# Minibinder design against a bacterial zeta toxin domain-containing protein

Target sequence: MEQKKIVMIAGPNGAGKTTFAREFLPNEAHCLTFINADLIAAGLSPFAPERAAVKAGRLMVQAMKEAVSHGESFAFETTLSGIAYARAIPEWQAQGYRVKLVFLELPNAEIAIARVAERVRQGGHDVPELTIRRRFAAGLNNFHFFYKTLVDSWLHFDSSGDEITLIDWSENER

Starting minibinder: RRRARRRIRRFLARLFRRLSRRDRRIFFRAWARSDNLEELLKILLRIAKDPRHRRTIRRYLRIVRRRRR

Here is the predicted structure of the unmutated complex.
């Protein structure tokens, strides 16, 4: 008797959220649908994905709403720098979802900045340094003080090394 | 109950560090699909190879099952 799930893959820019999702999420029966604005942008504008970024974000929100309307399990990425999901999570739980959160932590914003710079050298998407610093601080704060108590379960990883290390986890009972 | 949860949390962190990359994938996928701690521990028992880890997981399963009932 498997309850439907929403899996949030969270962390600062440069933490490796998309790589984590591709490697650790679904390759088997009962796989979660994965919603990723960057992949949507690449599908809409394969040679210049940044031109489709706003539309990809809208399509991501729409895809999540459709999955919920059909009672489907899904996963998505976020920096947790905003508070939008603080309202969404209780609403999803009221509809019968268990909400699970992975937070990929980096030791400091300098490492995040360096990782984004390397991604850009490899052809990836750039993010201004000031934005990286703001999202790093806000996401870490929001994880610890808002989202950890809202979700049904969370995993907290150190993503600074070549392989992730589990720092802590919890199963929150309702 | 709180002491048992704290011990389980620390044990899982130690276990994770010893898992192969393949078994870490299995761990995460098990967690993502599980409805509760009991289900997660059952899956971990399938992948854990060290006899001491397996005994520890079985002990925690008994604790979790009794407290849910």
């Amino acid at each position: 008797m498997e309850q439907k799930k929403i899996v949030m893959i969270a962390g600062p820019n440069g933490a490796g959220k998309t790589t984590f999702a591709r490697e650790f999420l679904p390759n088997e029966a009962h796989c979660l649908t994965f919603i990723n604005a960057d992949l949507i942008a690449a599908g809409l504008s394969p040679f210049a994905p940044e031109r489709a970024a706003v539309k990809a974000g809208r399509l991501m929100v729409q895809a999540m709403k459709e999955a919920v309307s059909h009672g489907e399990s899904f996963a998505f990425e976020t920096t947790l720098s905003g508070i939008a999901y603080a309202r969404a999570i209780p609403e999803w739980q009221a509809q019968g979802y268990r909400v699970k959160l992975v937070f990929l932590e980096l030791p400091n914003a300098e490492i995040a900045i360096a990782r984004v710079a390397e991604r850009v050298r490899q052809g990836g998407h750039d993010v201004p340094e000031l934005t990286i610093r703001r999202r790093f601080a806000a996401g870490l704060n929001n994880f610890h003080f808002f989202y950890k108590t809202l979700v049904d379960s969370w995993l907290h990883f150190d993503s600074s090394g070549d392989e992730i290390t589990l720092i802590d986890w919890s199963e929150n009972e309702r | 109950r709180r002491r048992a949860r704290r011990r389980i949390r620390r044990f899982l962190a130690r276990l994770f560090r010893r898992l192969s990359r393949r078994d870490r994938r299995i761990f995460f996928r098990a967690w993502a699909r599980s409805d509760n701690l009991e289900e997660l521990l059952k899956i971990l028992l399938r992948i854990a190879k060290d006899p001491r880890h397996r005994r520890t997981i079985r002990r925690y399963l008994r604790i979790v099952r009794r407290r849910r009932r």

All structures and effects on binding described here came from computation, not from experiment.

## The binder's second helix and the following loop

The first trial, D35N, left predicted binding about the same. The binder's Asp35 had formed a salt bridge with target Lys5 and a hydrogen bond to the Gln3 backbone. Asparagine lost the latter but hydrogen-bonded to Lys5 and kept the backbone bond to Arg98, so the charge seemed dispensable. The starting design remained the baseline.

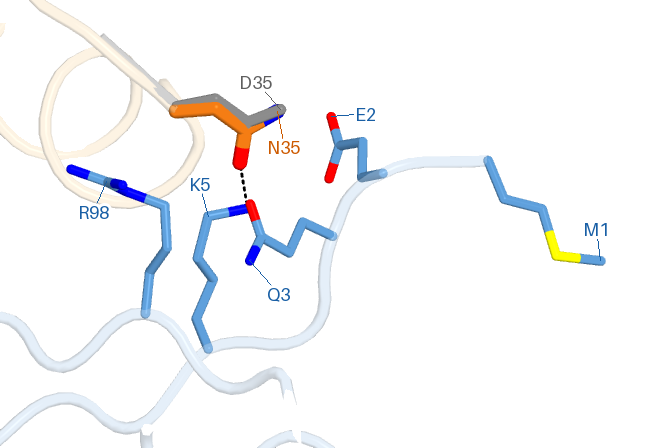
D35N near target Gln3, Lys5 and Arg98, with the old side chain in gray, the new one in orange and target residues in blue. These views use one predicted model apiece and draw its polar contacts as dashes; some don't hold up in repeat predictions, and the text doesn't count them.

R24K was computed to be neutral and was not kept. Lysine gave up arginine's hydrogen bond to the backbone of target Ile164 but preserved the salt bridge with Glu163, suggesting that either positive side chain would serve.

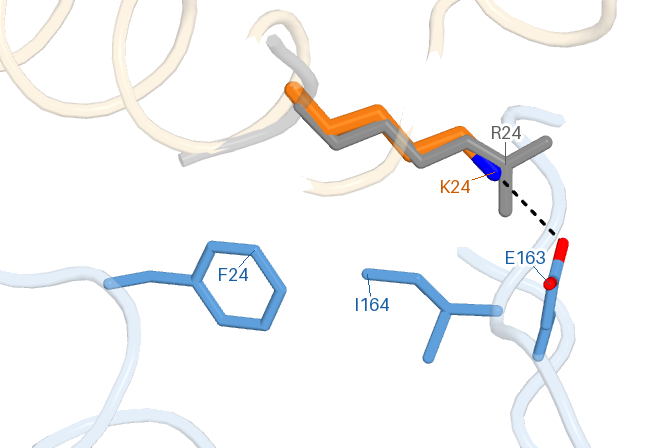
R24K beside target Glu163 and Ile164.

W31L brought a large predicted loss and was discarded. The binder's Trp31 had lain across the target's strands, touching Lys100, Leu101, Val102, Ser153, Trp154 and Leu155 and hydrogen-bonding to Ser153. Leucine kept the backbone bond to Lys100 but packed only against Leu155 and Trp169, and the binder shifted. It was probably too small to cover the same surface.

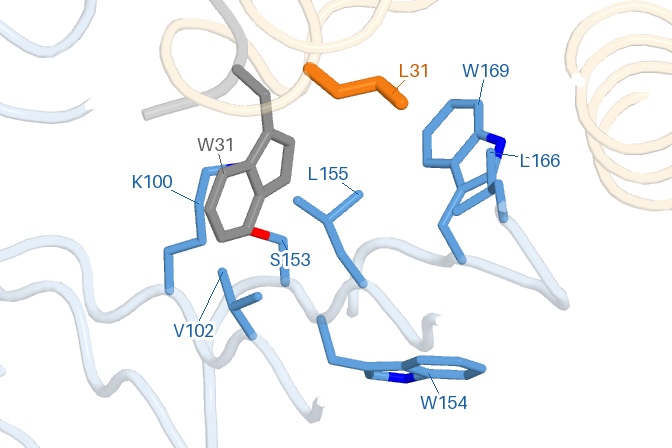
W31L among target Lys100, Val102, Ser153, Trp154, Leu155 and Trp169.

With A32M, predicted binding hardly moved. Methionine reached target Val7, Pro26 and Leu32, where alanine had only grazed the surface, but the binder's Phe27 lost contact with target Leu155. The added packing gave no net benefit, and alanine stayed.

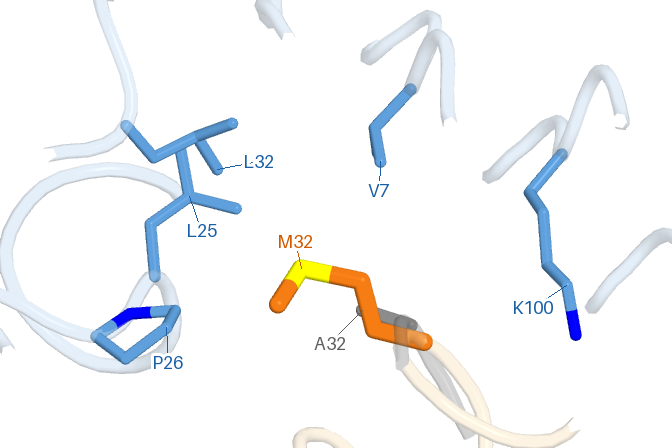
A32M near target Val7, Pro26 and Leu32.

R25K also made no appreciable predicted difference and was set aside. Lysine rested against target Glu23 and Phe24 as arginine had, and added a salt bridge with Glu23. Such pairs often contribute little when exposed to water.

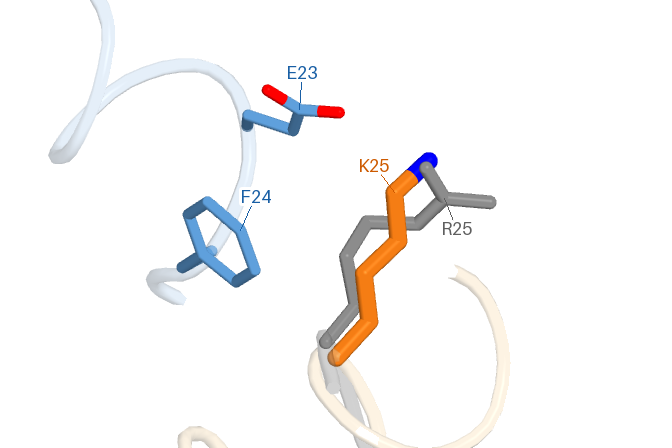
R25K beside target Glu23 and Phe24.

## The third helix and the stretch leading to it

L40W was predicted to stabilize the complex and became the baseline. Leu40, in the binder's third helix, had made no consistent contact with the target, whereas tryptophan reached target Trp169. The larger ring probably helped the binder's Ile8, Leu12 and Leu37 enclose that aromatic side chain. The gain came even though binder Phe27 lost its packing against target Leu155, and binder Ser34 its side-chain hydrogen bond to target Lys100.

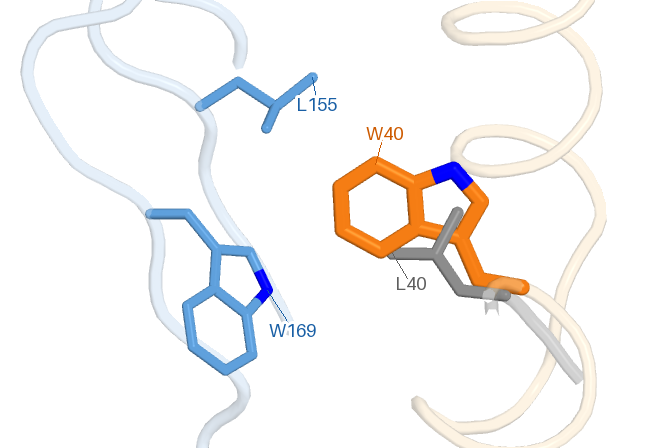
L40W near target Leu155 and Trp169.

Back in the second helix, R29W was predicted to bind about as well as the new baseline. Arginine had hydrogen-bonded to the backbone of target Phe24 and Leu25, while tryptophan leaned on target Ala29 and Leu32 instead. The exchange of polar for nonpolar contacts appeared even, and arginine was retained.

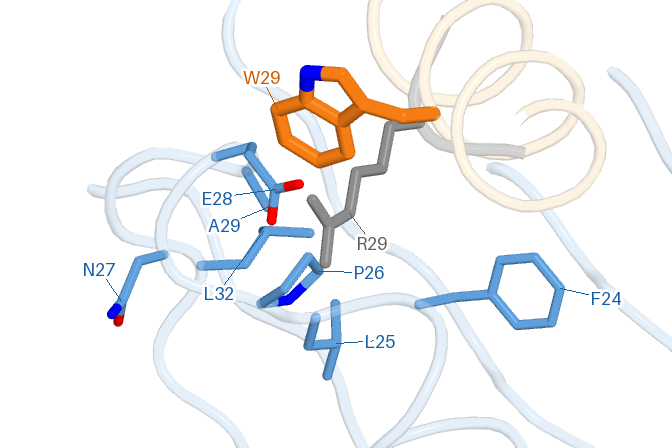
R29W near target Phe24, Leu25, Ala29 and Leu32.

D35N, tried again with Trp40 in place, was computed to be neutral and was not adopted. Once more, a hydrogen bond replaced the salt bridge with target Lys5, and the contacts with Arg98 persisted.

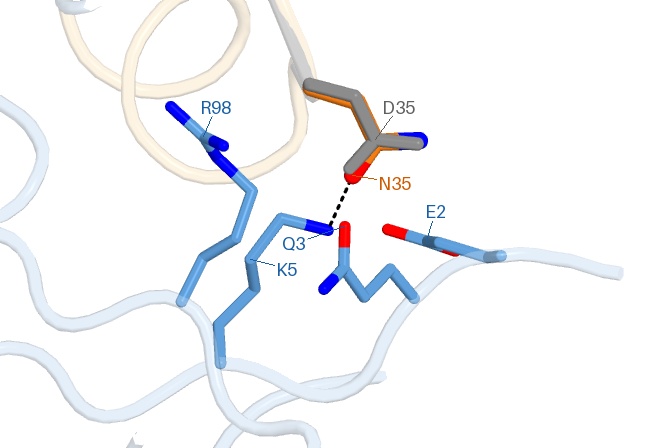
D35N beside target Lys5 and Arg98.

F27K was expected to be a much weaker binder and was dropped. No reliable bound arrangement emerged for it. The binder's Phe27 had only brushed target Leu166, so direct contacts did not explain the loss. The ring may have supported the binder's own fold, or a charge may have been poorly tolerated beside this nonpolar patch.

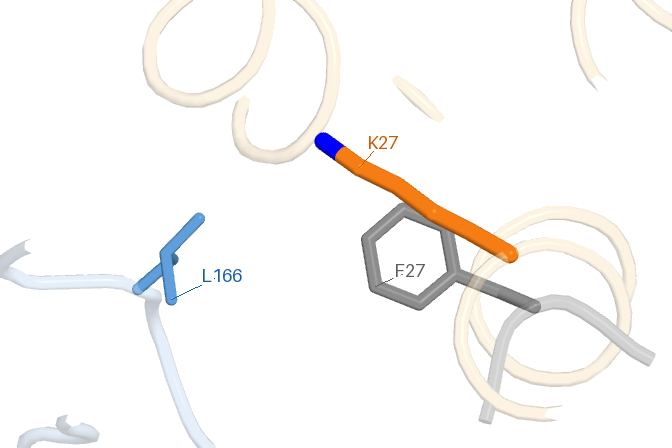
F27K near target Leu166.

The loop replacement S34W was computed to be unfavorable, so serine stayed. Both residues made the same backbone hydrogen bond to target Lys100, and the bulky ring added no contact. Farther away, binder Ala13 lost touch with target Leu166. The loop may have accommodated tryptophan poorly, though the contacts left the cause uncertain.

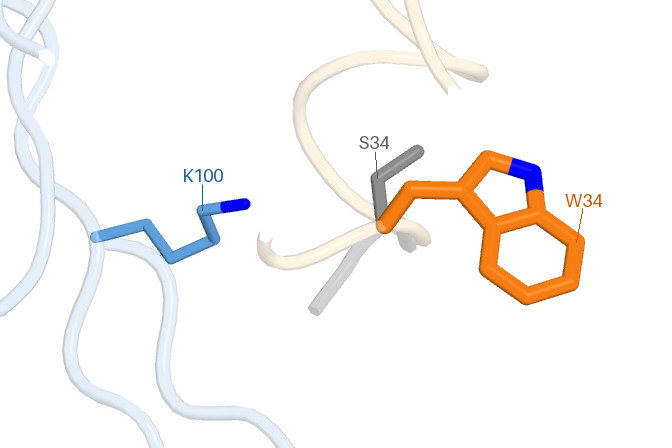
S34W beside target Lys100.

## The first helix, second helix and loop

R5M produced neither a predicted gain nor a loss, and was not kept. Arg5, in the binder's first helix, had formed a salt bridge with target Asp168 and both touched and hydrogen-bonded to Trp169. Methionine made no lasting contact, so these interactions apparently counted for little.

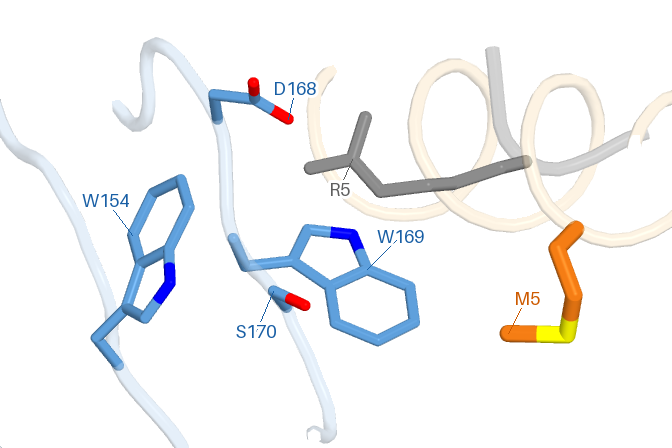
R5M near target Asp168 and Trp169.

Predicted binding was likewise little changed by F16L. Phenylalanine had sat against target Phe157 and Ile164, which leucine scarcely reached, and the binder's Trp40 also lost contact with target Trp169. The contacts did not reveal why this cost so little. The baseline kept Phe16.

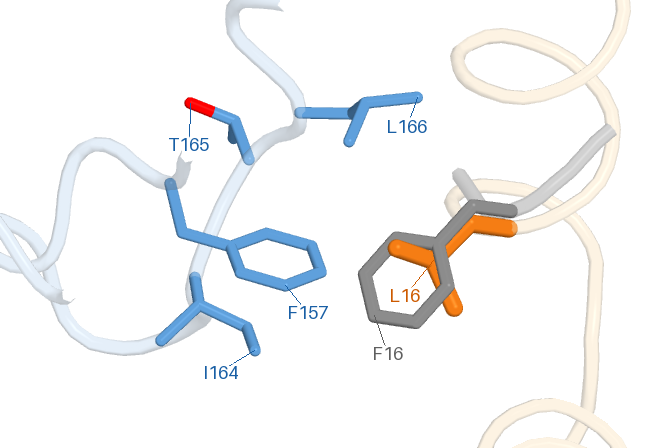
F16L near target Phe157 and Ile164.

R25G was expected to bind much like the baseline, which stayed unchanged. Removing the side chain erased most contact with target Glu23 and Phe24, and the binder's Arg29 lost its bond to the Phe24 backbone. Position 25 seemed to contribute little, even tolerating a residue that generally weakens helices.

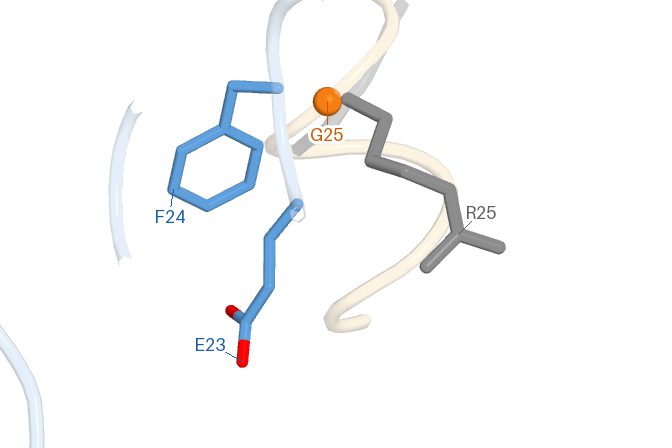
R25G beside target Glu23 and Phe24.

S34D was predicted to bind far worse and was rejected. The backbone bond to target Lys100 survived, and the binder's Asp35 gained salt bridges with Arg98 and Lys100. However, binder Trp31 lost its hydrogen bond to target Ser153, and binder Arg33 its salt bridge with target Glu2. Taken with S34W, this suggested that added bulk or charge disturbed the loop and its neighbors, even with a lysine nearby.

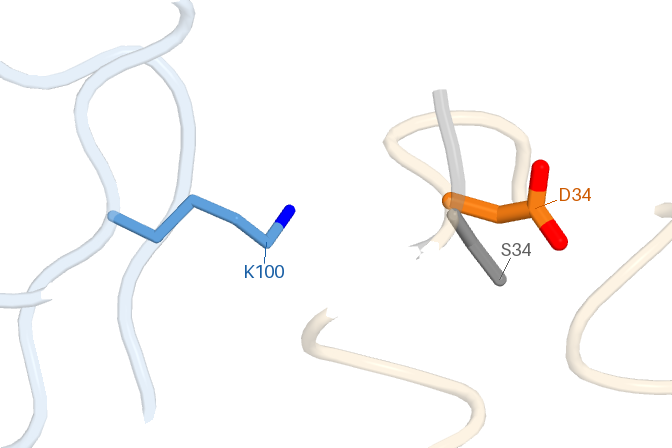
S34D beside target Lys100.

## Around the target's Trp169, Ile164 and Phe24

W40V was predicted to destabilize the complex severely, and Trp40 was retained. Valine made only glancing contact with target Trp169, and the binder's Ile8 lost its contact there too, although Trp31 gained one. Like the original leucine, valine was probably too short to bridge the gap.

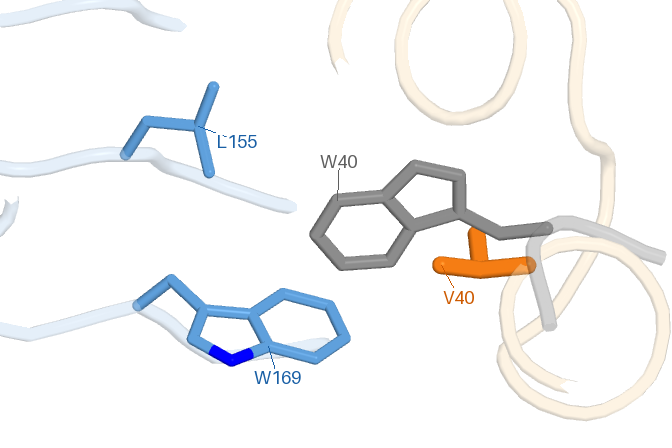
W40V near target Leu155 and Trp169.

F16W gave a predicted gain and joined Trp40 in the baseline. Tryptophan kept phenylalanine's contacts with target Phe157 and Ile164 and extended to Phe24, Thr165 and Leu166, while binder Ala13 lost contact with Leu166. It also hydrogen-bonded to the Ile164 backbone through a ring NH that phenylalanine and leucine lack. Since those two had performed alike, the benefit likely came from the wider reach, the new bond, or both.

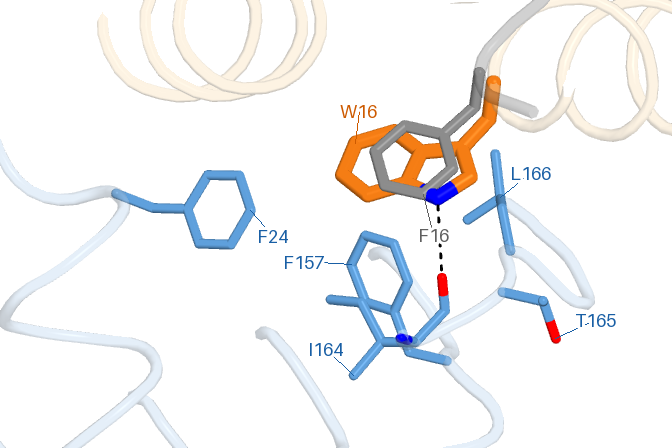
F16W among target Phe24, Phe157, Ile164, Thr165 and Leu166.

R25I had no notable computed effect and was not carried forward. Isoleucine still touched target Glu23 and Phe24 but could not form the Glu23 salt bridge that arginine made in this baseline. As with lysine and glycine, the choice of side chain seemed to matter little.

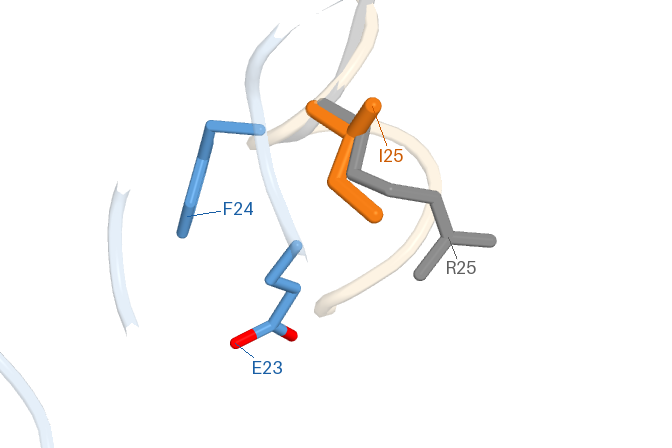
R25I beside target Glu23 and Phe24.

I8V left the predicted stability of the complex essentially unchanged, so isoleucine stayed. Valine, one carbon smaller, still nestled against target Trp169, and either branched side chain appeared sufficient.

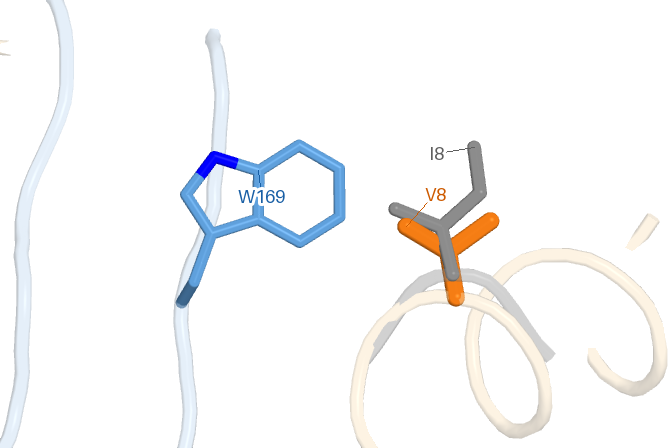
I8V beside target Trp169.

## The resulting interface

The best design combined L40W and F16W. It had a confidently modelled interface and was predicted to bind far better than the starting design.

Final sequence: RRRARRRIRRFLARLWRRLSRRDRRIFFRAWARSDNLEEWLKILLRIAKDPRHRRTIRRYLRIVRRRRR

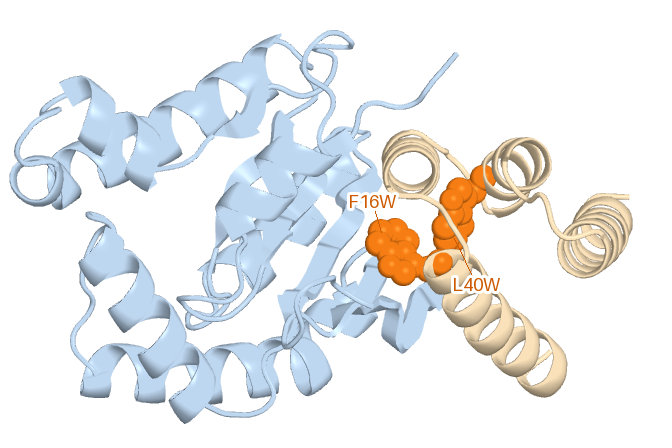
The whole final complex, with the target in pale blue, the binder in pale orange and the side chains changed by L40W and F16W as orange spheres.

The predictions favored large aromatic side chains at the heart of the interface. The clearest preferences were for tryptophan at three binder positions: 31 across the target's strands near Val102 and Leu155, 40 against target Trp169, and 16 over target Phe157 and Ile164. Binder Phe28, never varied, also covered a nonpolar patch that included target Phe20, Phe24 and Leu25.

The predictions also favored keeping phenylalanine at binder position 27 and a small, neutral serine at 34, though neither side chain made much direct contact. Positions 5, 8, 24, 25, 29, 32 and 35 tolerated the replacements tried, and individual salt bridges there appeared to matter little. The changes to avoid, by these predictions, were smaller aliphatic side chains at 31 or 40, a positive charge at 27, and bulk or a negative charge at 34.